# Side-chain swaps in a minibinder against an ArsR family regulator

The starting design was a helical, 94-residue minibinder that laid its second and third helices against a largely helical surface of an ArsR family transcriptional regulator from Euryarchaeota.

Target sequence: MKKETIDLFFSTKTLQIFLKMDEEDYVANIRHKVGCMYSYTTAKMRAFEKLGLVTSERKGRVVWYKLTDRGRVLREKLKDLVEG

Starting design: SLKALVKEIRKIAEKDAKKIKKYVKKNVKKDKKKAKRAEKWVIRKLRDFAKFLINFAKNEPEKITPEQALDDLYTYIGAADWKIQRRIDEINSQ

Folding the sequences together gives this model.
Amino acid sequence: MKKETIDLFFSTKTLQIFLKMDEEDYVANIRHKVGCMYSYTTAKMRAFEKLGLVTSERKGRVVWYKLTDRGRVLREKLKDLVEG
Amino acid sequence: SLKALVKEIRKIAEKDAKKIKKYVKKNVKKDKKKAKRAEKWVIRKLRDFAKFLINFAKNEPEKITPEQALDDLYTYIGAADWKIQRRIDEINSQ
Repeated sequence: MKKETIDLFFSTKTLQIFLKMDEEDYVANIRHKVGCMYSYTTAKMRAFEKLGLVTSERKGRVVWYKLTDRGRVLREKLKDLVEG
Repeated sequence: SLKALVKEIRKIAEKDAKKIKKYVKKNVKKDKKKAKRAEKWVIRKLRDFAKFLINFAKNEPEKITPEQALDDLYTYIGAADWKIQRRIDEINSQ
């Protein structure tokens, strides 16, 4: 039970980052879709990775993030809750 | 153990359901019927998610650790708390 997990998903911007990322995506693209700062988006993506919700891979100069299976399932449940 | 995880998931989910009920009662300013429907809907989603996690842990234990299940539950709770707060604010501002 980590306080970080609870604090991570309390904000509208954090939810939007997670819900609006593509299956594979990168921070510059995500922040554009959400309308938030690059550094804020980077911090949230790293937190999602620490929780096992995404994985990261450097492809050239850009770090790409991909939803894990667990991340994908959680995202679908969160979409149902948030958008209902 | 699985039994301990199931008990903990249920305990945490019901604790938050009570918190949501208290929040709605304290913060609704008008249209109590609409607020009660929002409350029931969010609590149902929370309970359904808890059941989903329990079933997932029982049926596919190799794909999720107890720690990960609890992390996912607390993540969902944060979103549920945010959702009810937003809905009550919307209802109050009509």

From binder helix 2, Trp41, Phe49 and Phe52 rested along the target's C-terminal stretch, and Lys45 formed a salt bridge with target Asp80. From helix 3, Asp72 paired with target Arg70, Thr75 and Tyr76 met mostly hydrophobic side chains, and Trp82 and Lys83 supplied hydrogen bonds.

All structures and binding outcomes here are predictions, with no experimental measurements behind them. Each trial was compared with the parent, the best design up to that point. Swaps always refer to binder residues.

## Trial 1: Thr75Ile

Thr75Ile was predicted to boost binding. On helix 3, isoleucine kept threonine's contacts with target Phe9 and Leu74 and added Thr5. Trading a hydroxyl for hydrocarbon probably suited this oily patch, and the swap was carried forward.

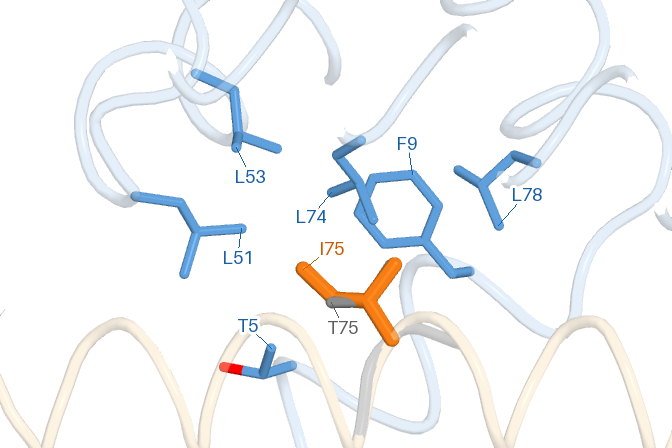
Thr75Ile near target Thr5, Phe9 and Leu74, with the old side chain gray, the new one orange and target residues blue. In every panel, a dashed line is a polar contact in that particular model; the text follows the consensus of the predictions, so the two can differ.

## Trial 2: Asp71Ser

Asp71Ser left predicted binding about the same and was not kept. The helix 3 aspartate had only grazed target Met1, Leu51 and Arg70, and serine grazed just Leu51, suggesting that the charge contributed little.

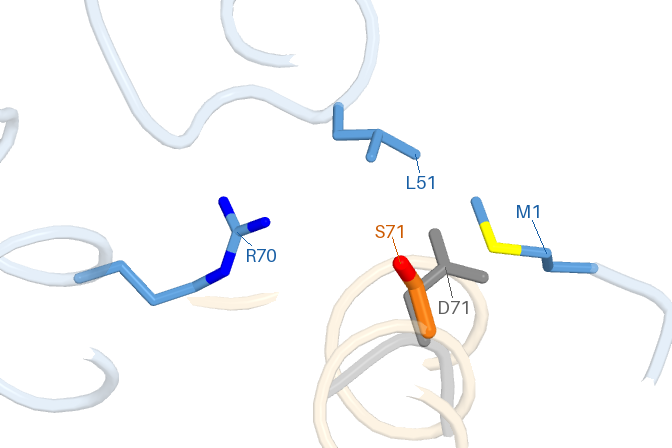
Asp71Ser beside target Met1, Leu51 and Arg70.

## Trial 3: Ile75Tyr

Ile75Tyr underperformed in silico. Tyrosine reached further, adding target Leu51 and Leu53, but binder Phe49 lost its contact with target Leu74. The ring may have been too bulky to fit without disturbing neighboring packing, so isoleucine stayed.

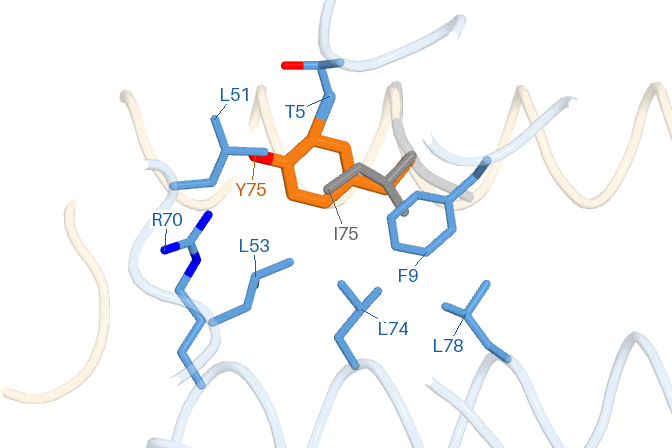
Ile75Tyr among target Phe9, Leu51, Leu53 and Leu74.

## Trial 4: Asp72Glu, Tyr74Leu, Tyr76Asn

These helix 3 swaps were computed to be strongly unfavorable, and no reliable complex emerged. In the parent, Asp72 paired with target Arg70, Tyr74 lay against target Met1 and Ile6, and Tyr76 covered target Lys77 and Leu81. Removing both rings plausibly cost packing, although glutamate preserved the charge.

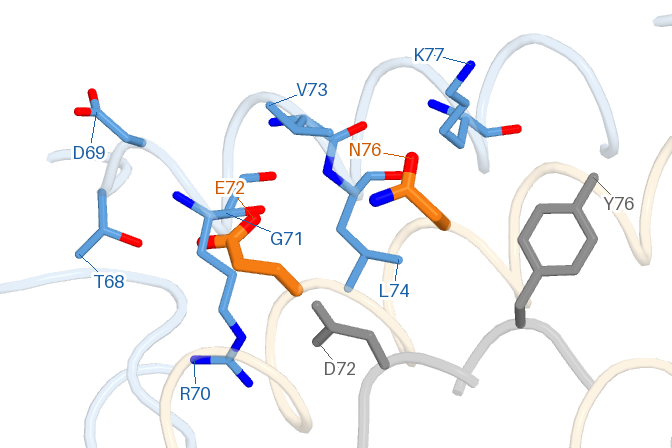
Tyr76Asn and Asp72Glu overlaid on the parent's pose, near target Arg70, Leu74 and Lys77.

## Trial 5: Leu70Met, Ile75Leu, Tyr76Lys

This set was predicted to diminish binding sharply, leaving the binder's placement uncertain. Leu70 had made no lasting target contact. Leucine changed the branching at position 75, while lysine at 76 may have been repelled by target Lys77. The parent stood.

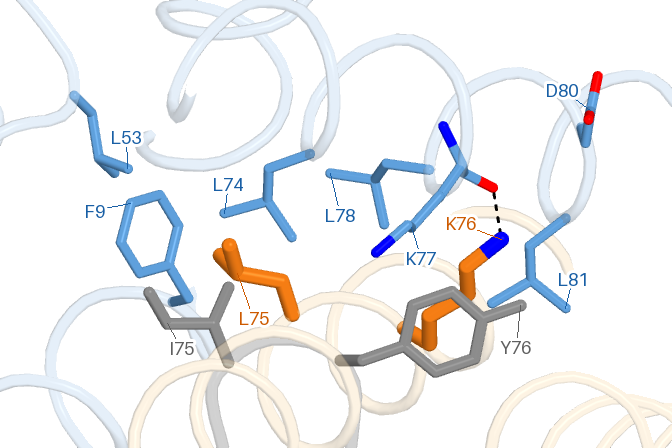
Ile75Leu and Tyr76Lys with target Phe9, Leu74, Lys77 and Leu81.

## Trial 6: Trp41Leu, Tyr74Phe, Gln85Val

Together these swaps were roughly neutral in silico and were set aside. Leucine gave up tryptophan's packing against target Leu81 and only brushed Gly84. Phenylalanine held target Ile6 but lost Met1, and binder position 85 stayed out of steady contact. A new hydrogen bond from binder Lys45 to the target's Asp80 backbone may have offset the losses.

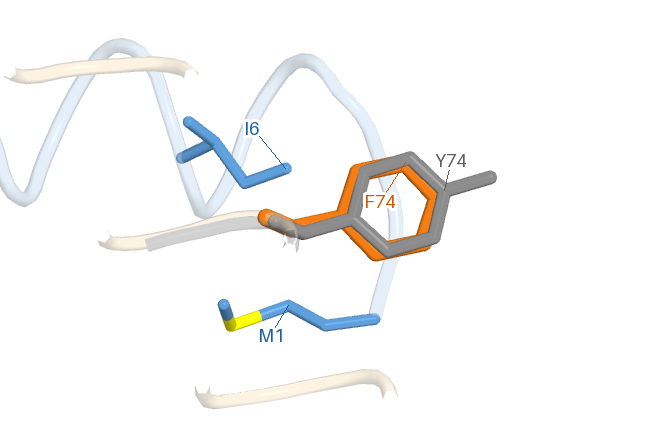
Tyr74Phe beside target Met1 and Ile6.

## Trial 7: Leu70Gln, Asp71Arg, Ile75Met

The variant underperformed the parent in silico. Gln70 made no steady contact, Arg71 settled against target Met1 and Leu51, and Met75 traded target Thr5 for Phe10 and Leu53. These contacts do not readily explain the decline.

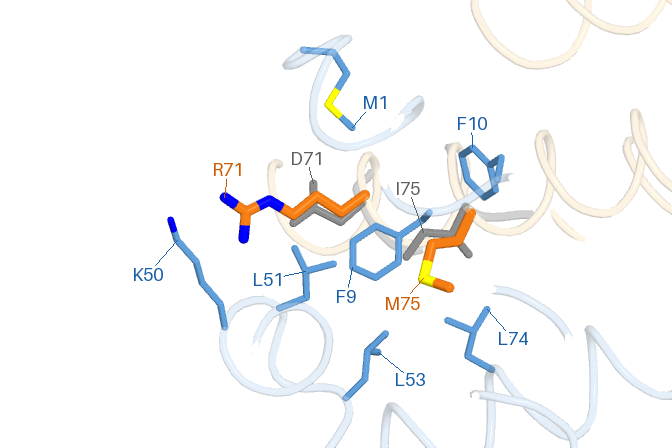
Ile75Met and Asp71Arg near target Met1, Phe9, Phe10 and Leu51.

## Trial 8: Asp72Phe, Tyr76Arg, Lys83Arg

Predicted binding diminished greatly with these swaps, and the complex could not be modelled with confidence. Phenylalanine could not maintain the salt bridge to target Arg70, and Arg76 may have brought like charge near target Lys77. In the parent, Lys83 had hydrogen-bonded to the target backbone at Val82 and Gly84.

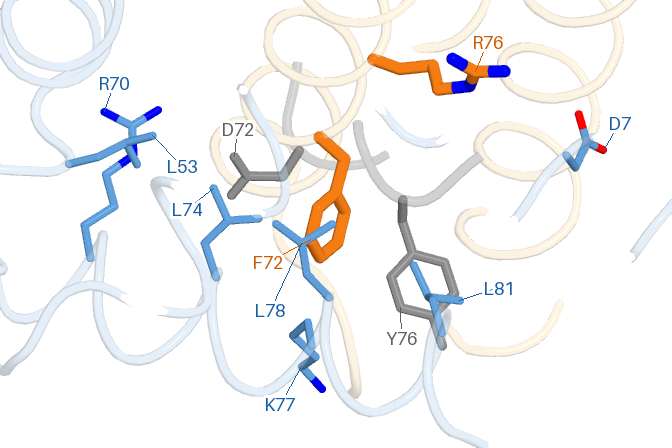
Asp72Phe and Tyr76Arg with target Arg70, Lys77 and Leu81.

## Trial 9: Phe49Leu, Tyr74Ile, Ala79Asn

This combination was computed to be highly unfavorable and gave no dependable pose. It removed the Tyr74 ring and the Phe49 ring, which had covered target Leu74 and Lys77. Ala79, on helix 3, had lightly touched target Leu15, Leu78 and Leu81, probably poor surroundings for a polar amide.

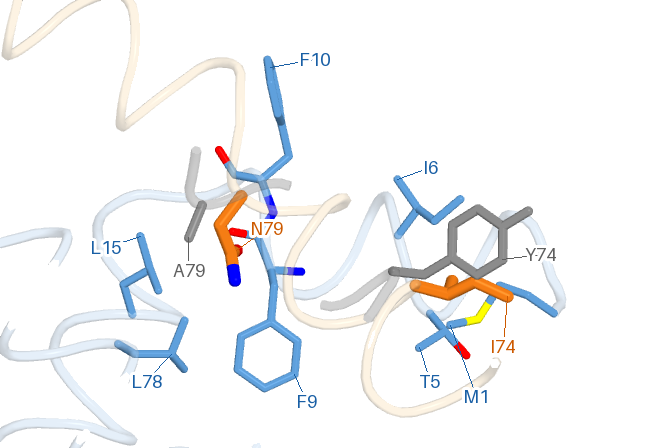
Tyr74Ile and Ala79Asn overlaid on the parent's pose, near target Ile6, Leu15 and Leu78.

## Trial 10: Phe49Asp, Tyr76Phe, Lys83Asn

In silico, these swaps underperformed by a wide margin. Asp49 gained a salt bridge to target Lys77 but surrendered the ring's packing. Binder positions 76 and 41 both lost target Leu81, binder Lys45 approached the like-charged target Lys77, and Asn83 still bonded to the target backbone. The new ion pair apparently could not repay the lost hydrophobic burial.

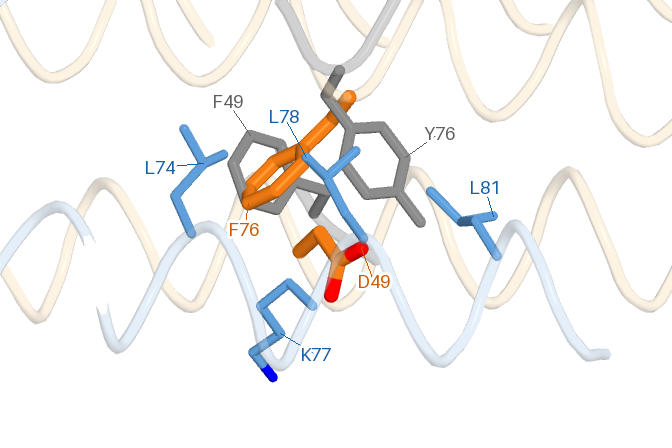
Tyr76Phe and Phe49Asp with target Leu74, Lys77 and Leu81.

## Trial 11: Asp72Ala, Tyr76Phe, Lys83Leu

These swaps were predicted to diminish binding severely, with no trustworthy placement. They removed the acid facing target Arg70, the tyrosine hydroxyl and the amine near the target's C-terminus. Lost polar interactions are a likely cause, though no single swap can be blamed.

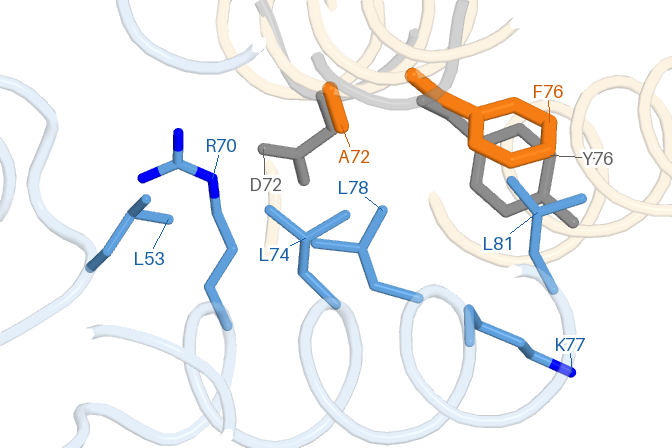
Tyr76Phe and Asp72Ala overlaid on the parent's pose, near target Arg70, Lys77 and Leu81.

## Trial 12: Asp72Ile, Tyr74Ile, Ala79Trp

The computed effect was very unfavorable, and the pose was unresolved. Isoleucine could not pair with target Arg70, and tryptophan may have crowded the target leucines around binder position 79. The parent still carried only Thr75Ile.

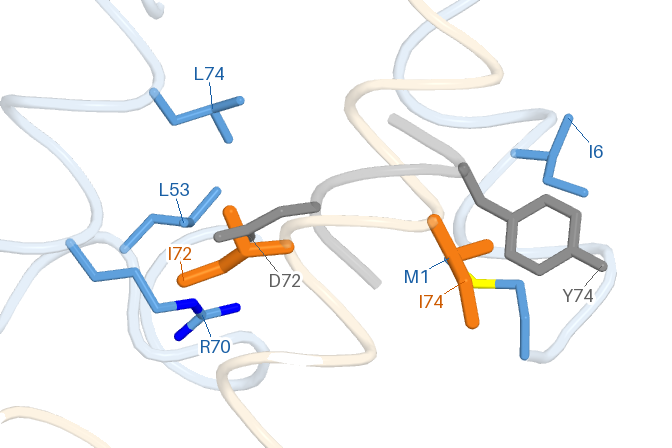
Tyr74Ile and Asp72Ile overlaid on the parent's pose, near target Met1, Ile6 and Arg70.

## Trial 13: Phe52Leu, Gly78Asn, Asp81Phe

Predicted binding hardly moved, and these swaps were dropped. Leu52 kept target Lys77 but released Val73, which binder Phe56 picked up. On helix 3, Asn78 met target Phe9 and Phe10, where glycine had only skimmed Phe10, while binder Phe81 found no steady partner. Gains and losses may have cancelled.

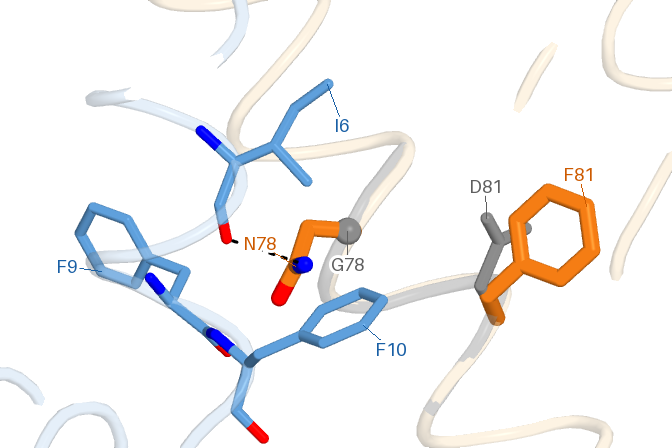
Gly78Asn and Asp81Phe near target Ile6, Phe9 and Phe10.

## Trial 14: Phe56Leu, Ala79Pro, Gln85Lys

This variant outperformed the parent in silico and replaced it. Proline nestled against target Leu15 and Leu78, which alanine had merely brushed, and binder Ala80 gained target Leu81. Positions 56, on helix 2, and 85, on helix 3, had no steady contact before or after. Closer packing may have outweighed proline's usual strain on a helix, but its effect was not isolated.

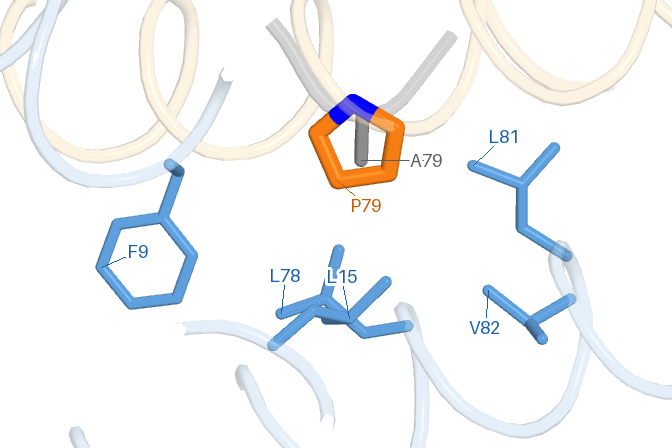
Ala79Pro among target Leu15, Leu78 and Leu81.

## Trial 15: Phe52Val, Glu67Pro, Gln68Val

These swaps underperformed heavily in silico and yielded no convincing complex. Valine offered less reach than Phe52, which had spanned target Val73 and Lys77. Early in helix 3, Gln68 had leaned on target Arg70 and Glu67 had grazed target Met1. Lost packing or a disturbed helix could be responsible.

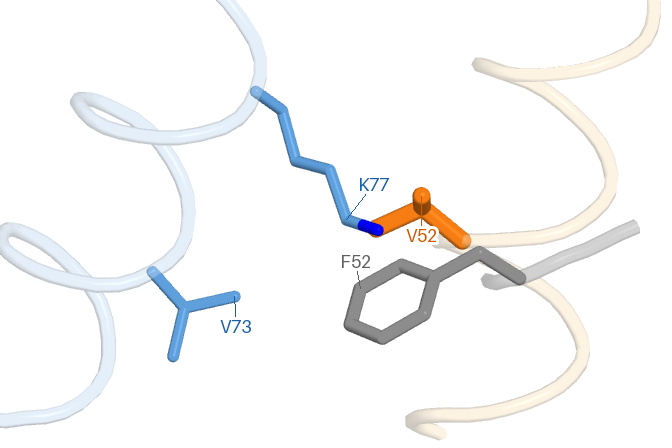
Phe52Val overlaid on the parent's pose, beside target Val73 and Lys77.

## Trial 16: Glu67Val, Pro79Glu, Ala80Leu

The set was computed to be deeply unfavorable, and its docking was uncertain. Glutamate would have put a charge against target Leu15 and Leu78, where burial is costly, and leucine may have been too large for Ala80's place beside target Leu81.

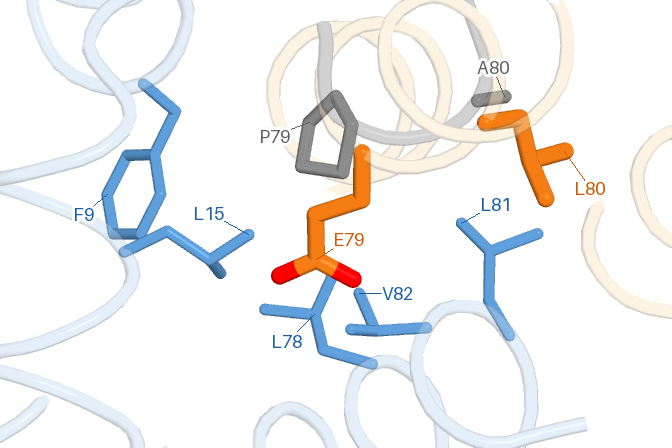
Pro79Glu and Ala80Leu near target Leu15, Leu78 and Leu81.

## Trial 17: Lys15Glu, Pro79Ala, Asp81Met

Together these swaps were predicted to boost binding, and all were kept. Met81 lay against target Phe10, which aspartate had scarcely reached, and Glu15, on helix 1, came within grazing distance of target Lys2. Restored Ala79 touched the target leucines only lightly, while binder Ile75 gained target Leu53. Methionine's fit against an aromatic ring is a plausible contributor, and proline was evidently dispensable here.

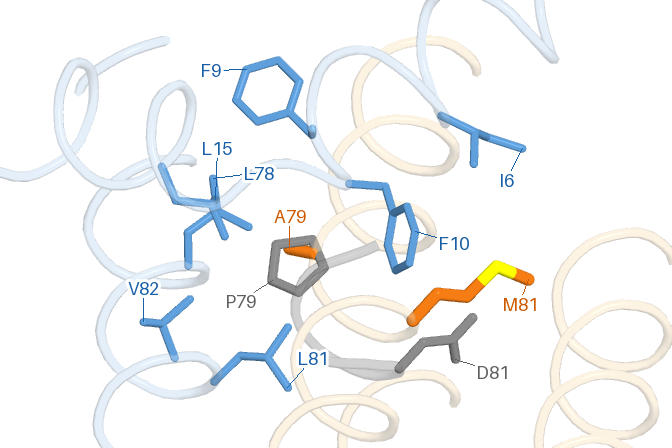
Pro79Ala and Asp81Met with target Phe10, Leu15 and Leu78.

## The final design

The best design came from trial 17 and far outperformed the start in silico, with a confidently predicted interface. It carried Lys15Glu, Phe56Leu, Thr75Ile, Asp81Met and Gln85Lys.

Final sequence: SLKALVKEIRKIAEEDAKKIKKYVKKNVKKDKKKAKRAEKWVIRKLRDFAKFLINLAKNEPEKITPEQALDDLYIYIGAAMWKIKRRIDEINSQ

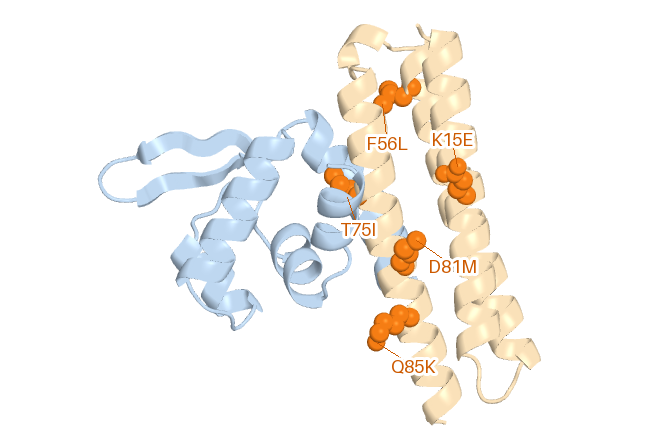
The final complex, with the target pale blue, the binder pale orange and side chains that differ from the start as orange spheres.

## What this target wants from a binder

The predictions favored a hydrophobic center edged with polar contacts. The clearest preference was for isoleucine at binder position 75, facing target Phe9 and Leu74, where it beat both threonine and tyrosine in single swaps. Aromatic binder residues Phe49 and Tyr76 covered the target helix around Lys77, while binder Trp82, never varied, engaged target Thr12 and Leu15. Position 79 accommodated compact alanine or proline, and binder Met81 and Lys85 ended up against target Phe10.

At the edges, the favored designs kept binder Asp72 opposite target Arg70, binder Lys45 opposite target Asp80, and binder Lys83 at the target's terminal backbone. The predictions argued against replacing Phe49, Asp72, Tyr76 or Lys83, and against polar or bulky residues at 79, although these warnings all came from combined swaps.